# A nanobody against the strand surface of a lipoyl-binding domain

The nanobody covered a patch of strands on a lipoyl-binding domain-containing protein from Paucilactobacillus. The patch mixed hydrophobic side chains with lysines and a glutamate, and took in a loop tryptophan and part of a helix. Every structure and binding outcome here came from prediction, and nothing was measured.

Target sequence: MNQLKKILQQFLAIFNHHSSETYQQNGLQITEKNGLFEVGLTNQILEEVGEISFIKSPDLNDQINQGDQLLDVEGGKVVETFPAPTNGKIVALNSAIIDHPNNLSEQSQQWLVTIKSN

Starting nanobody: QVQLQESGGGLVQAGESLRLSCAASGGDSFILLMGWFRQAPGKEREFVASIIVFNGRIYAMDFVKGRFTISRDNSKNTLYLQMNSLKPEDTAVYYCAAADVFYDYPNEEDYRYWGQGTQVTVSS

Folding the sequences together gives this model.
């Protein structure tokens, strides 16, 4: 019986090591896997900013450092700036949202930028 | 250098199914996005569907939703397109494509690597 629990714990540890990790930092929602950081806004930020009129993103292939300005978001209530969670290169931008930020809502909680670390 | 090779094309009757495969090899290159495009005779090449490699997120055009399913086998580095309920309008050369960065997933200019294509012909 104790061996079965140990074996199950080992399977869960191996499984968790290979899975993605989603967390929140500095108003960003981040999904990290294999050195890729998929970045969006938290629901709390979407509520605070209100209806979004403008998003300033970096360009593809830009190299950024942790703490650099990653995203500027202008809403009906506020303007907010969000720092890069890691050093890396910008490898993807969600053009459907960035070019049409009024499509972003609390219900759609979508990624905006993908960073490849290192 | 990434190399892509499509297979599984052929001649089928309307209403039948076909599964396309795309084997990726040559792999020093980072690949973020893989997808399928098609080109019918006399038409421009058009986006069908794509998948983000690291998380499996799928983008697909409305004209194929419910009929075509894109998938990927990470262990074999192989992309698939399952095509059901085929129509004569689906007759085209189907291309596998891959990108190491992207801004606009339906835009073929974002895809750096291309296969040579496989013919799908759907007769009525």
């Amino acid at each position: 019986m104790n061996q079965l629990k140990k074996i199950l714990q080992q399977f869960l540890a191996i499984f968790n090591h290979h899975s993605s990790e989603t967390y929140q930092q500095n108003g960003l929602q981040i999904t990290e896997k294999n050195g890729l950081f998929e970045v969006g806004l938290t629901n709390q930020i979407l509520e605070e900013v209100g209806e979004i009129s403008f998003i300033k993103s970096p360009d593809l292939n830009d190299q950024i450092n942790q703490g650099d300005q990653l995203l500027d978001v202008e809403g009906g209530k506020v303007v907010e700036t969000f720092p890069a969670p890691t050093n890396g290169k910008i490898v993807a931008l969600n053009s459907a949202i960035i070019d049409h930020p009024n499509n972003l809502s609390e219900q759609s909680q979508q990624w905006l930028v993908t960073i490849k670390s290192n | 250098q990434v190399q892509l090779q499509e297979s599984g094309g052929g001649l089928v009757q309307a209403g039948e199914s076909l599964r396309l495969s795309c084997a990726a090899s040559g792999g020093d290159s980072f690949i973020l996005l893989m997808g399928w495009f098609r080109q019918a005779p006399g038409k421009e090449r058009e986006f069908v569907a794509s998948i983000i490699v690291f998380n499996g997120r799928i983008y697909a055009m409305d004209f194929v939703k419910g009929r075509f399913t894109i998938s990927r086998d990470n262990s074999k580095n192989t992309l698939y397109l399952q095509m059901n309920s085929l129509k004569p309008e689906d007759t085209a050369v189907y291309y596998c494509a891959a990108a190491d960065v992207f801004y606009d997933y339906p835009n073929e200019e974002d895809y750096r690597y291309w296969g040579q294509g496989t013919q799908v012909t759907v007769s009525s």

Target residues are labelled as such throughout, and all others belong to the nanobody. In CDR1, F30 lay against target L36 and K116, and L32 against target V91. CDR2 met target K33, L36, E38 and W111. In CDR3, the backbone of F102 paired with that of target V91 and L93, while Y103 reached the helix at target S95 and D99.

Each candidate was built from the current lead, initially the starting nanobody, and compared with it.

## The CDR loops across the strand surface

Candidate 1 carried two CDR2 swaps, F54S and N55Y. F54 had rested on target L36 and E38 with a backbone hydrogen bond to target K33, and N55 had hydrogen-bonded to target E38. Predicted affinity decreased. The serine only grazed the surface, while the tyrosine lay against target K33, L36 and E38 without the hydrogen bond. Moving the ring along by one position probably failed to repay the lost polar contacts.

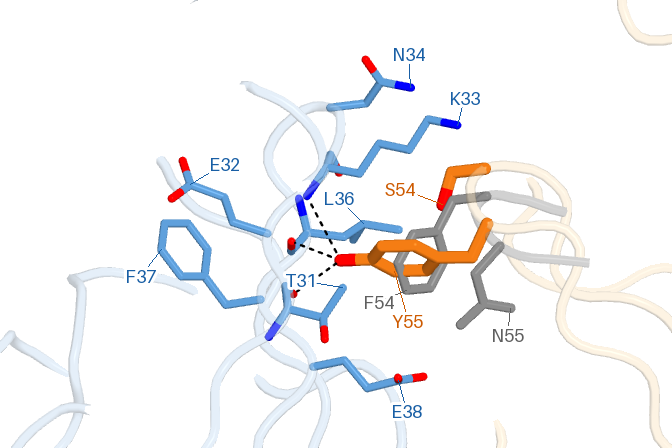
F54S and N55Y near target K33, L36 and E38, with old side chains in gray, new ones in orange and target residues in blue. These views use one predicted model apiece and draw its polar contacts as dashes; the text follows the consensus of the predictions, so the two can differ.

Candidate 2 combined Y59L with D104Q. Y59 had hydrogen-bonded to target W111, and D104 had just brushed target S95. The pair was predicted to be strongly deleterious. No reliable bound arrangement emerged, so loss of the tyrosine's hydrogen bond was only a possible cause.

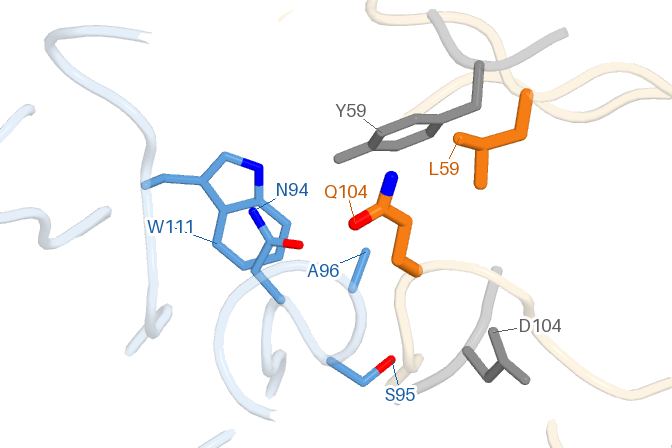
Y59L and D104Q, shown with target S95 and W111.

In candidate 3, L32F and V101T changed two residues that had both leaned on target V91. Predicted affinity increased, and this became the current lead. F32 covered target V91, A92 and T114, T101 touched target L60 as well as V91, and F30 also reached target V91. Broader burial of this largely hydrophobic patch was the likely benefit, though neither swap was tested alone.

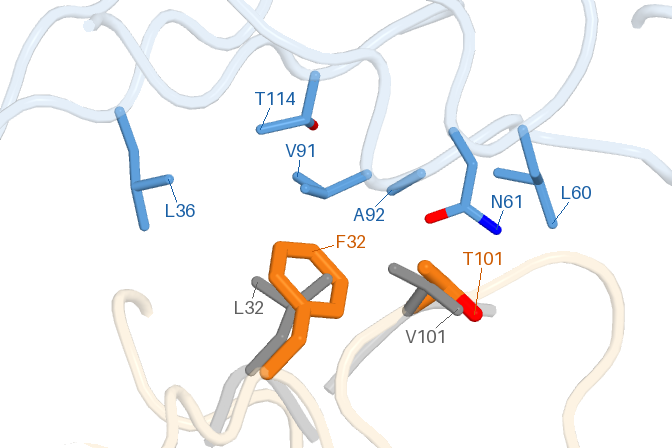
L32F and V101T beside target L60, V91, A92 and T114.

## CDR3 along the target backbone

Candidate 4 introduced D100E and F102Q. D100 had scarcely met target V91, whereas F102 had added contacts with target A92 and W111 to its backbone pairing. Predicted affinity decreased sharply. E100 stayed marginal, and Q102 kept the backbone hydrogen bonds but lost both packing contacts, which may have left that hydrophobic spot poorly covered.

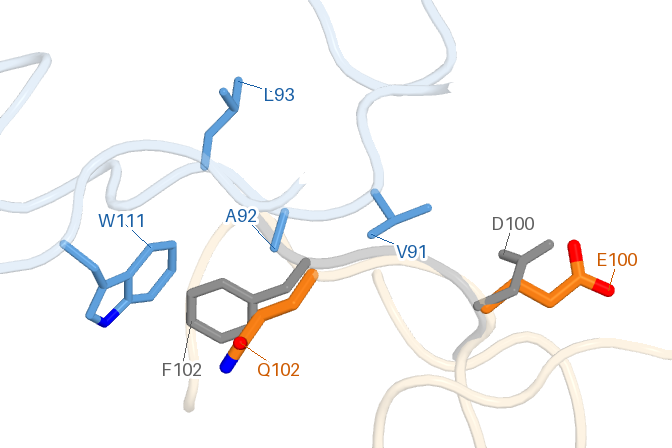
D100E and F102Q with target V91, A92, L93 and W111.

F32T and D100M made up candidate 5, replacing the ring over target V91, A92 and T114 and the aspartate at the fringe of target V91. They were predicted to be highly deleterious, and the nanobody could not be placed with confidence. A small threonine plausibly could not cover what phenylalanine had, although the methionine may have contributed.

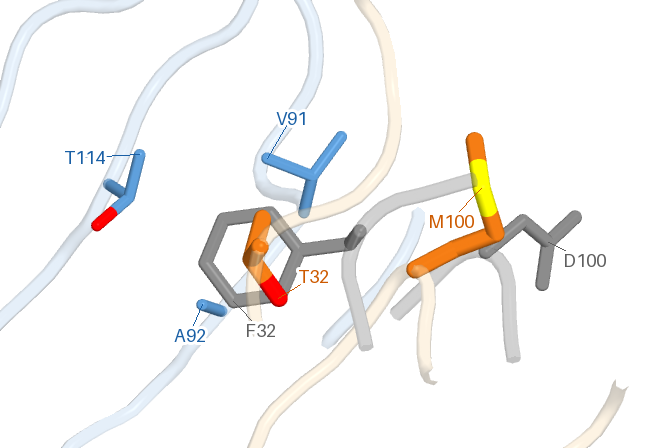
F32T and D100M near target V91, A92 and T114.

Candidate 6 carried S29E, T101V, F102V and D104N. S29 had made no lasting contact, T101 had touched target L60 and V91, F102 had covered target A92 and W111, and D104 had skimmed target S95. A large decrease in predicted affinity followed. Among these positions, only 102 changed its contacts, keeping the backbone pairing but losing the packing. Valine was perhaps too short to reach the tryptophan.

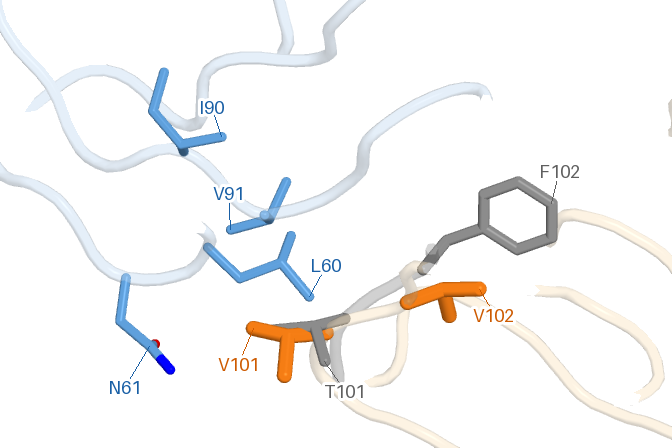
F102V and T101V near target L60 and V91, with the old binder laid onto the new pose.

Candidate 7 paired F102Q with D104N, altering the ring on target A92 and W111 and the light contact with target S95. Predicted affinity decreased steeply, and there was no dependable model of the complex to show why.

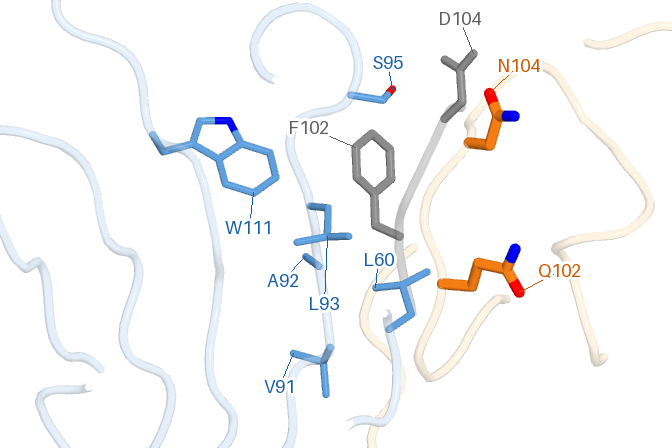
F102Q and D104N overlaid on the earlier design's pose, beside target A92, S95 and W111.

Candidate 8 brought R57Q, T101E, Y103L and D104I. R57 had formed a salt bridge with target E38 and lain against target W111, and T101 had met target L60 and V91. Y103 had contacted target L60, L93 and S95, with hydrogen bonds to target S95 and D99, while D104 had grazed target S95. The set was predicted to be severely deleterious, and its placement was uncertain. Removing a salt bridge and the tyrosine hydroxyl while putting a charge beside hydrophobic residues offered several possible causes.

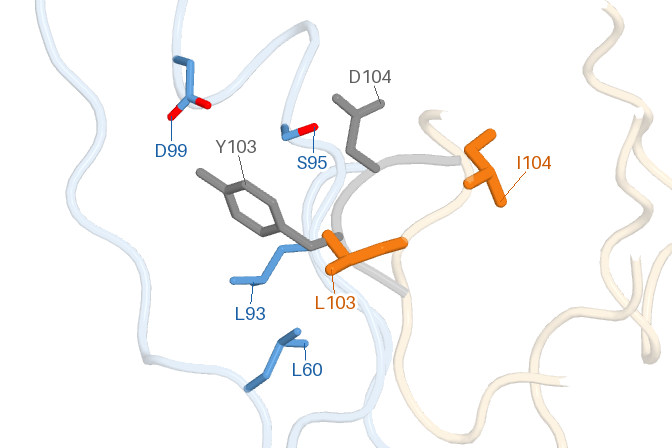
Y103L and D104I on the earlier design's pose, with target L60, L93, S95 and D99.

In candidate 9, S29T changed a residue without a steady partner, and F102Q replaced the ring against target A92 and W111. Predicted affinity decreased greatly. The complex was too uncertain for its contacts to explain the result.

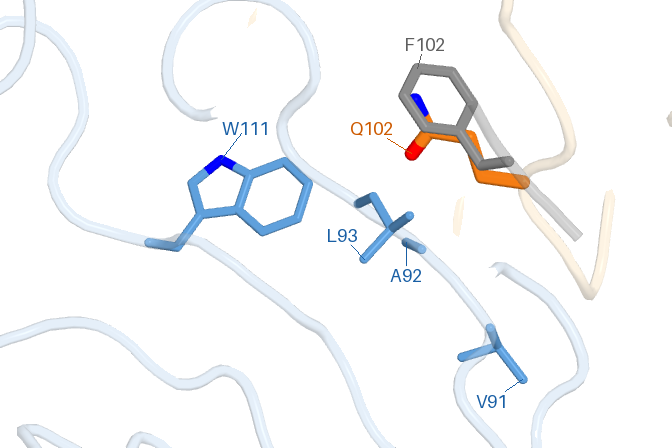
F102Q beside target V91, A92, L93 and W111.

Candidate 10 joined the same F102Q swap to P106G, at a CDR3 proline with no persistent target contact. This was predicted to be strongly deleterious and gave no trustworthy pose. Glycine can loosen a loop, but any such effect could not be separated from the change at 102.

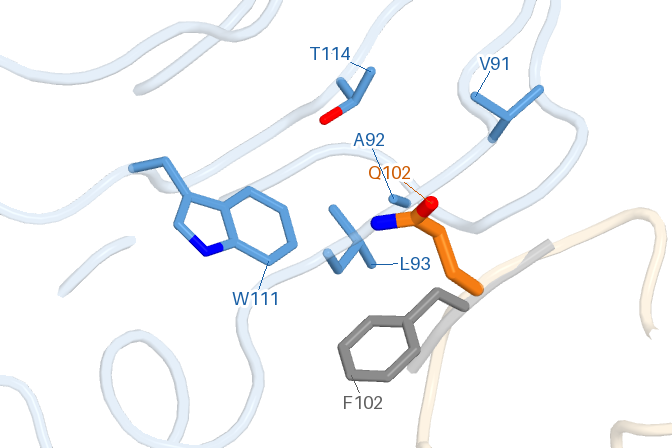
F102Q superimposed on the earlier design's pose, near target A92, L93 and W111.

Candidate 11 combined S29T, D100E, F102Q and R112D. Neither S29 nor R112 had held a steady contact, D100 had brushed target V91, and F102 had sat on target A92 and W111. The combination was predicted to be beneficial, and all four swaps entered the current lead. Q102 kept the backbone pairing and this time lay against target W111, while F54 gained packing with target K33. T29, E100 and D112 added no contacts.

The contacts did not really explain the reversal, since F102Q had fared badly with either D100E or S29T. R112D was the only swap not seen before and might have altered the loop's shape or charge balance, but it was never isolated.

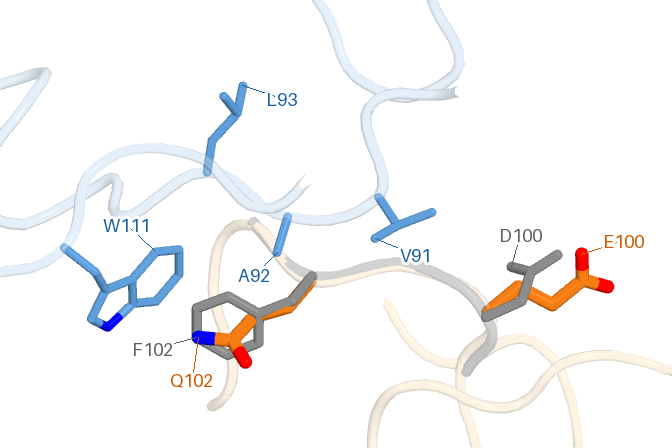
F102Q and D100E next to target V91, A92, L93 and W111.

## The central contacts and their neighbours

Candidate 12 made the swaps R57N and T101W, at the salt bridge to target E38 and the contact with target L60 and V91. Predicted affinity decreased by a wide margin, with no convincing bound position. Asparagine could not supply the positive charge, and tryptophan may have been too bulky for the site.

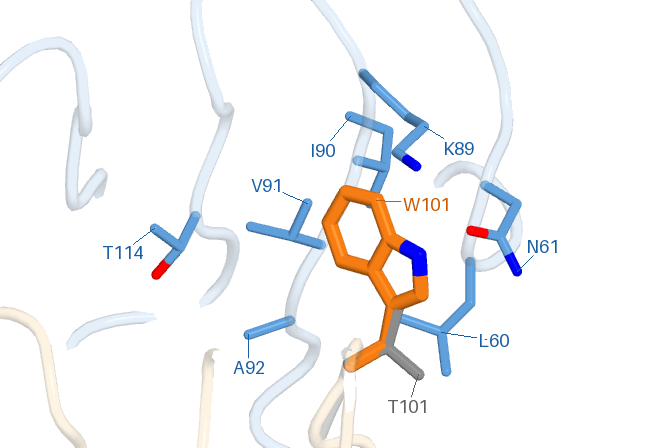
T101W placed on the earlier design's pose, among target L60, N61 and V91.

I52V and P106G, in candidate 13, changed a CDR2 and a CDR3 residue that had no regular contact with the target. Predicted affinity increased, and both were carried into the current lead. Neither new residue engaged the target, so the benefit was presumably indirect, perhaps through how the loops settled. P106G had also been part of candidate 10, a reminder that a losing combination does not condemn each of its swaps.

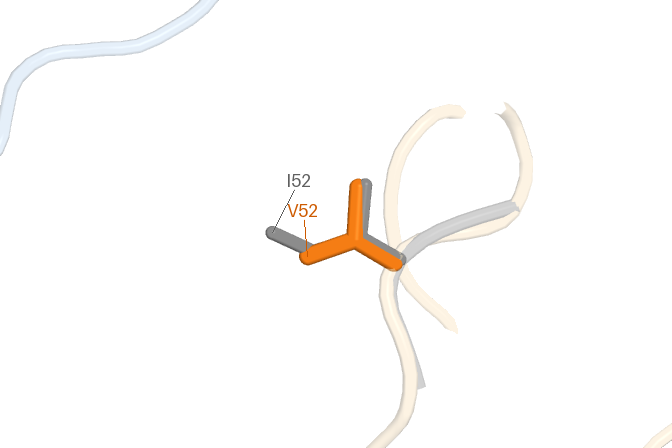
I52V, with no target residue close enough to be drawn.

Candidate 14 carried F32H and T101K. F32 had covered target V91, A92 and T114, and T101 had rested on target L60 and V91. These swaps were predicted to be highly deleterious, leaving the binding arrangement unresolved. A more polar ring and a charged lysine probably suited this hydrophobic patch poorly.

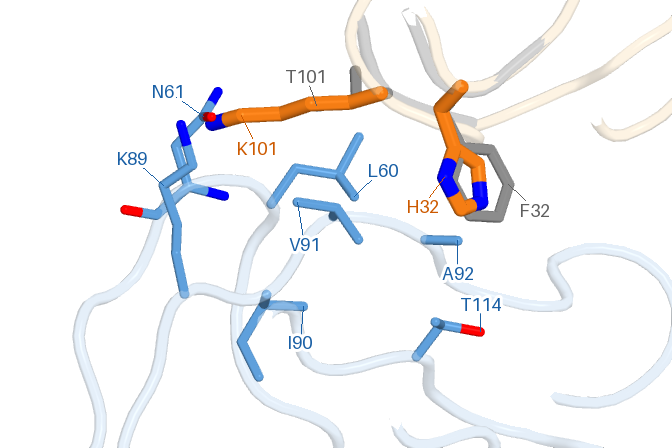
F32H and T101K on the earlier design's pose, near target L60, V91, A92 and T114.

Candidate 15 combined F30Y, R57I, T101V and Q102M. F30 had touched target L36, V91 and K116, and R57 had engaged target E38 and W111. T101 had met target L60 and V91, while Q102 by now reached target A92 as well as W111. Predicted affinity decreased sharply. Y30 retained only target K116, and I57 lost both partners. V101 and M102 preserved their positions' contacts and Y103 gained target L60, so the losses at 30 and 57 were the likelier causes.

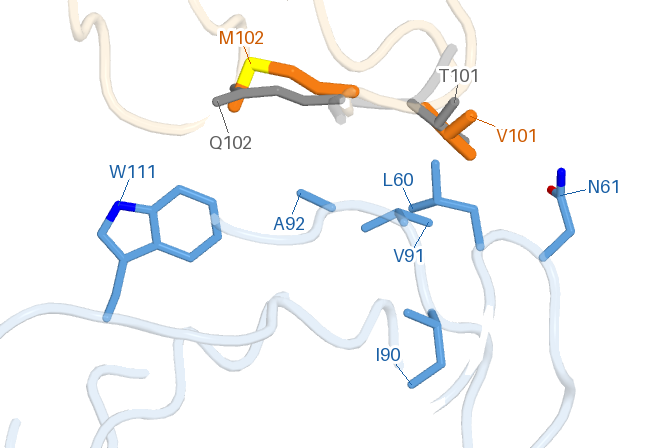
Q102M and T101V with target L60, V91, A92 and W111.

## The CDR2 flank and the helix flank

Candidate 16 introduced F54Y and Q102L. In the current lead, F54 lay on target K33, L36 and T114, and Q102 on target A92 and W111. The pair was predicted to be about neutral and was not kept. L102 reproduced the glutamine's contacts, backbone pairing included. Y54 traded target T114 for a hydrogen bond to target E38, and R57 slipped off target W111, so gains and losses may have cancelled.

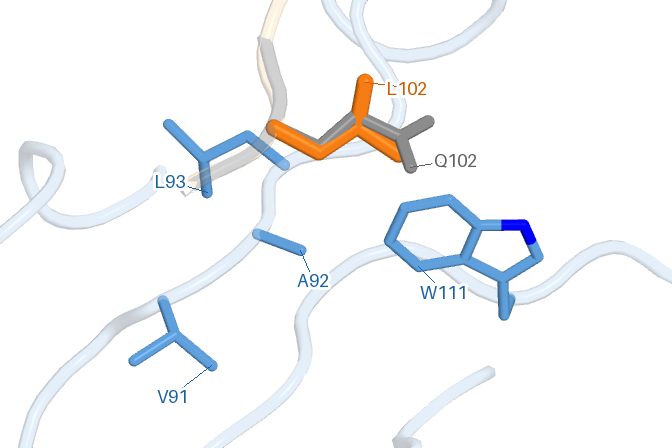
Q102L alongside target V91, A92, L93 and W111.

In candidate 17, F54Q replaced that same ring on target K33, L36 and T114, and D104Y replaced the aspartate skirting target S95. The result was a large decrease in predicted affinity. New contacts did appear: Y104 met target S95 and hydrogen-bonded to target D99, and Q54 kept target L36 while adding a backbone hydrogen bond to target N34. F32, N55 and Y103 gained contacts too. However, F30 left target L36, and both R57 and Q102 left target W111, suggesting that the established packing mattered more than the additions.

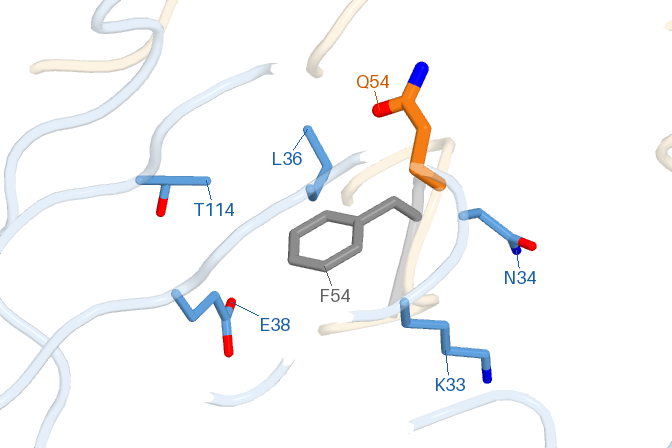
F54Q near target K33, N34, L36, E38 and T114.

Candidate 18 paired T101F with Y103V. T101 had touched target L60 and V91, and Y103 had lain along target L93 and S95, hydrogen-bonding to target S95 and D99. The swaps were predicted to be strongly deleterious. F101 added target N61. V103 touched target L60 and kept the backbone bond to target S95, but lost the tyrosine's other contacts. F54 also lost target K33, and Q102 lost target A92. A weaker hold on the helix, perhaps with a shift caused by the larger residue at 101, was a plausible reason.

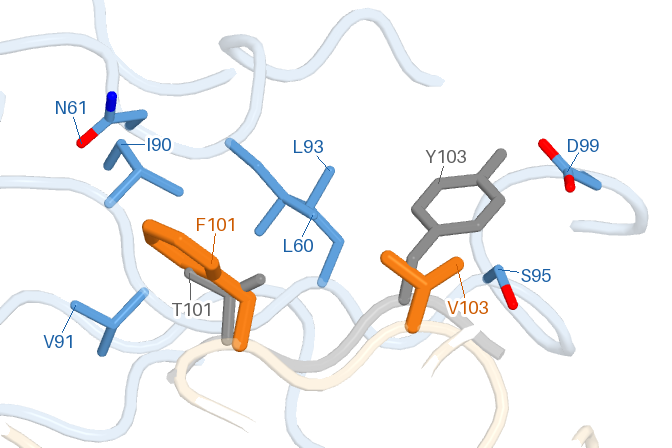
T101F and Y103V with target L60, V91, L93, S95 and D99.

## The interface as a whole

The best design overall was candidate 13, with predicted affinity far above that of the start. It carried S29T, L32F, I52V, D100E, V101T, F102Q, P106G and R112D.

Final nanobody: QVQLQESGGGLVQAGESLRLSCAASGGDTFIFLMGWFRQAPGKEREFVASIVVFNGRIYAMDFVKGRFTISRDNSKNTLYLQMNSLKPEDTAVYYCAAAETQYDYGNEEDYDYWGQGTQVTVSS

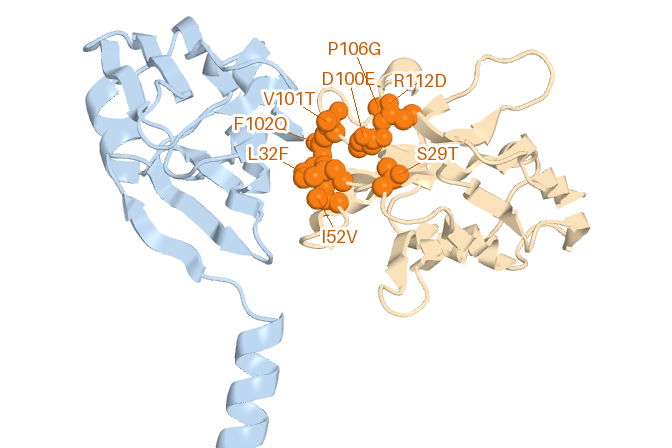
The final complex, with the target in pale blue, the binder in pale orange and side chains that differ from the start as orange spheres.

The predictions favored hydrophobic cover around target V91, supplied by phenylalanines at 30 and 32 beside a compact, uncharged threonine at 101. Position 102 paired its backbone with target V91 and L93 and did best when its side chain also reached target W111. Phenylalanine, glutamine and leucine could each do that, though glutamine depended heavily on the accompanying swaps.

On the flanks, the predictions favored an aromatic ring at 54 over target L36, N55 and a positively charged R57 facing target E38, and a tyrosine at 103 reaching target D99. Positions without direct contacts were also worth varying, as the pair at 52 and 106 showed.

The disfavored candidates included those with a small or polar residue at 32 or 54, a charged or bulky one at 101, or a replacement for R57, Y59 or Y103. Because swaps always came in groups, these were patterns rather than isolated effects. Overall, the predictions favored keeping the packing on target L36, V91 and W111 over adding contacts at the rim.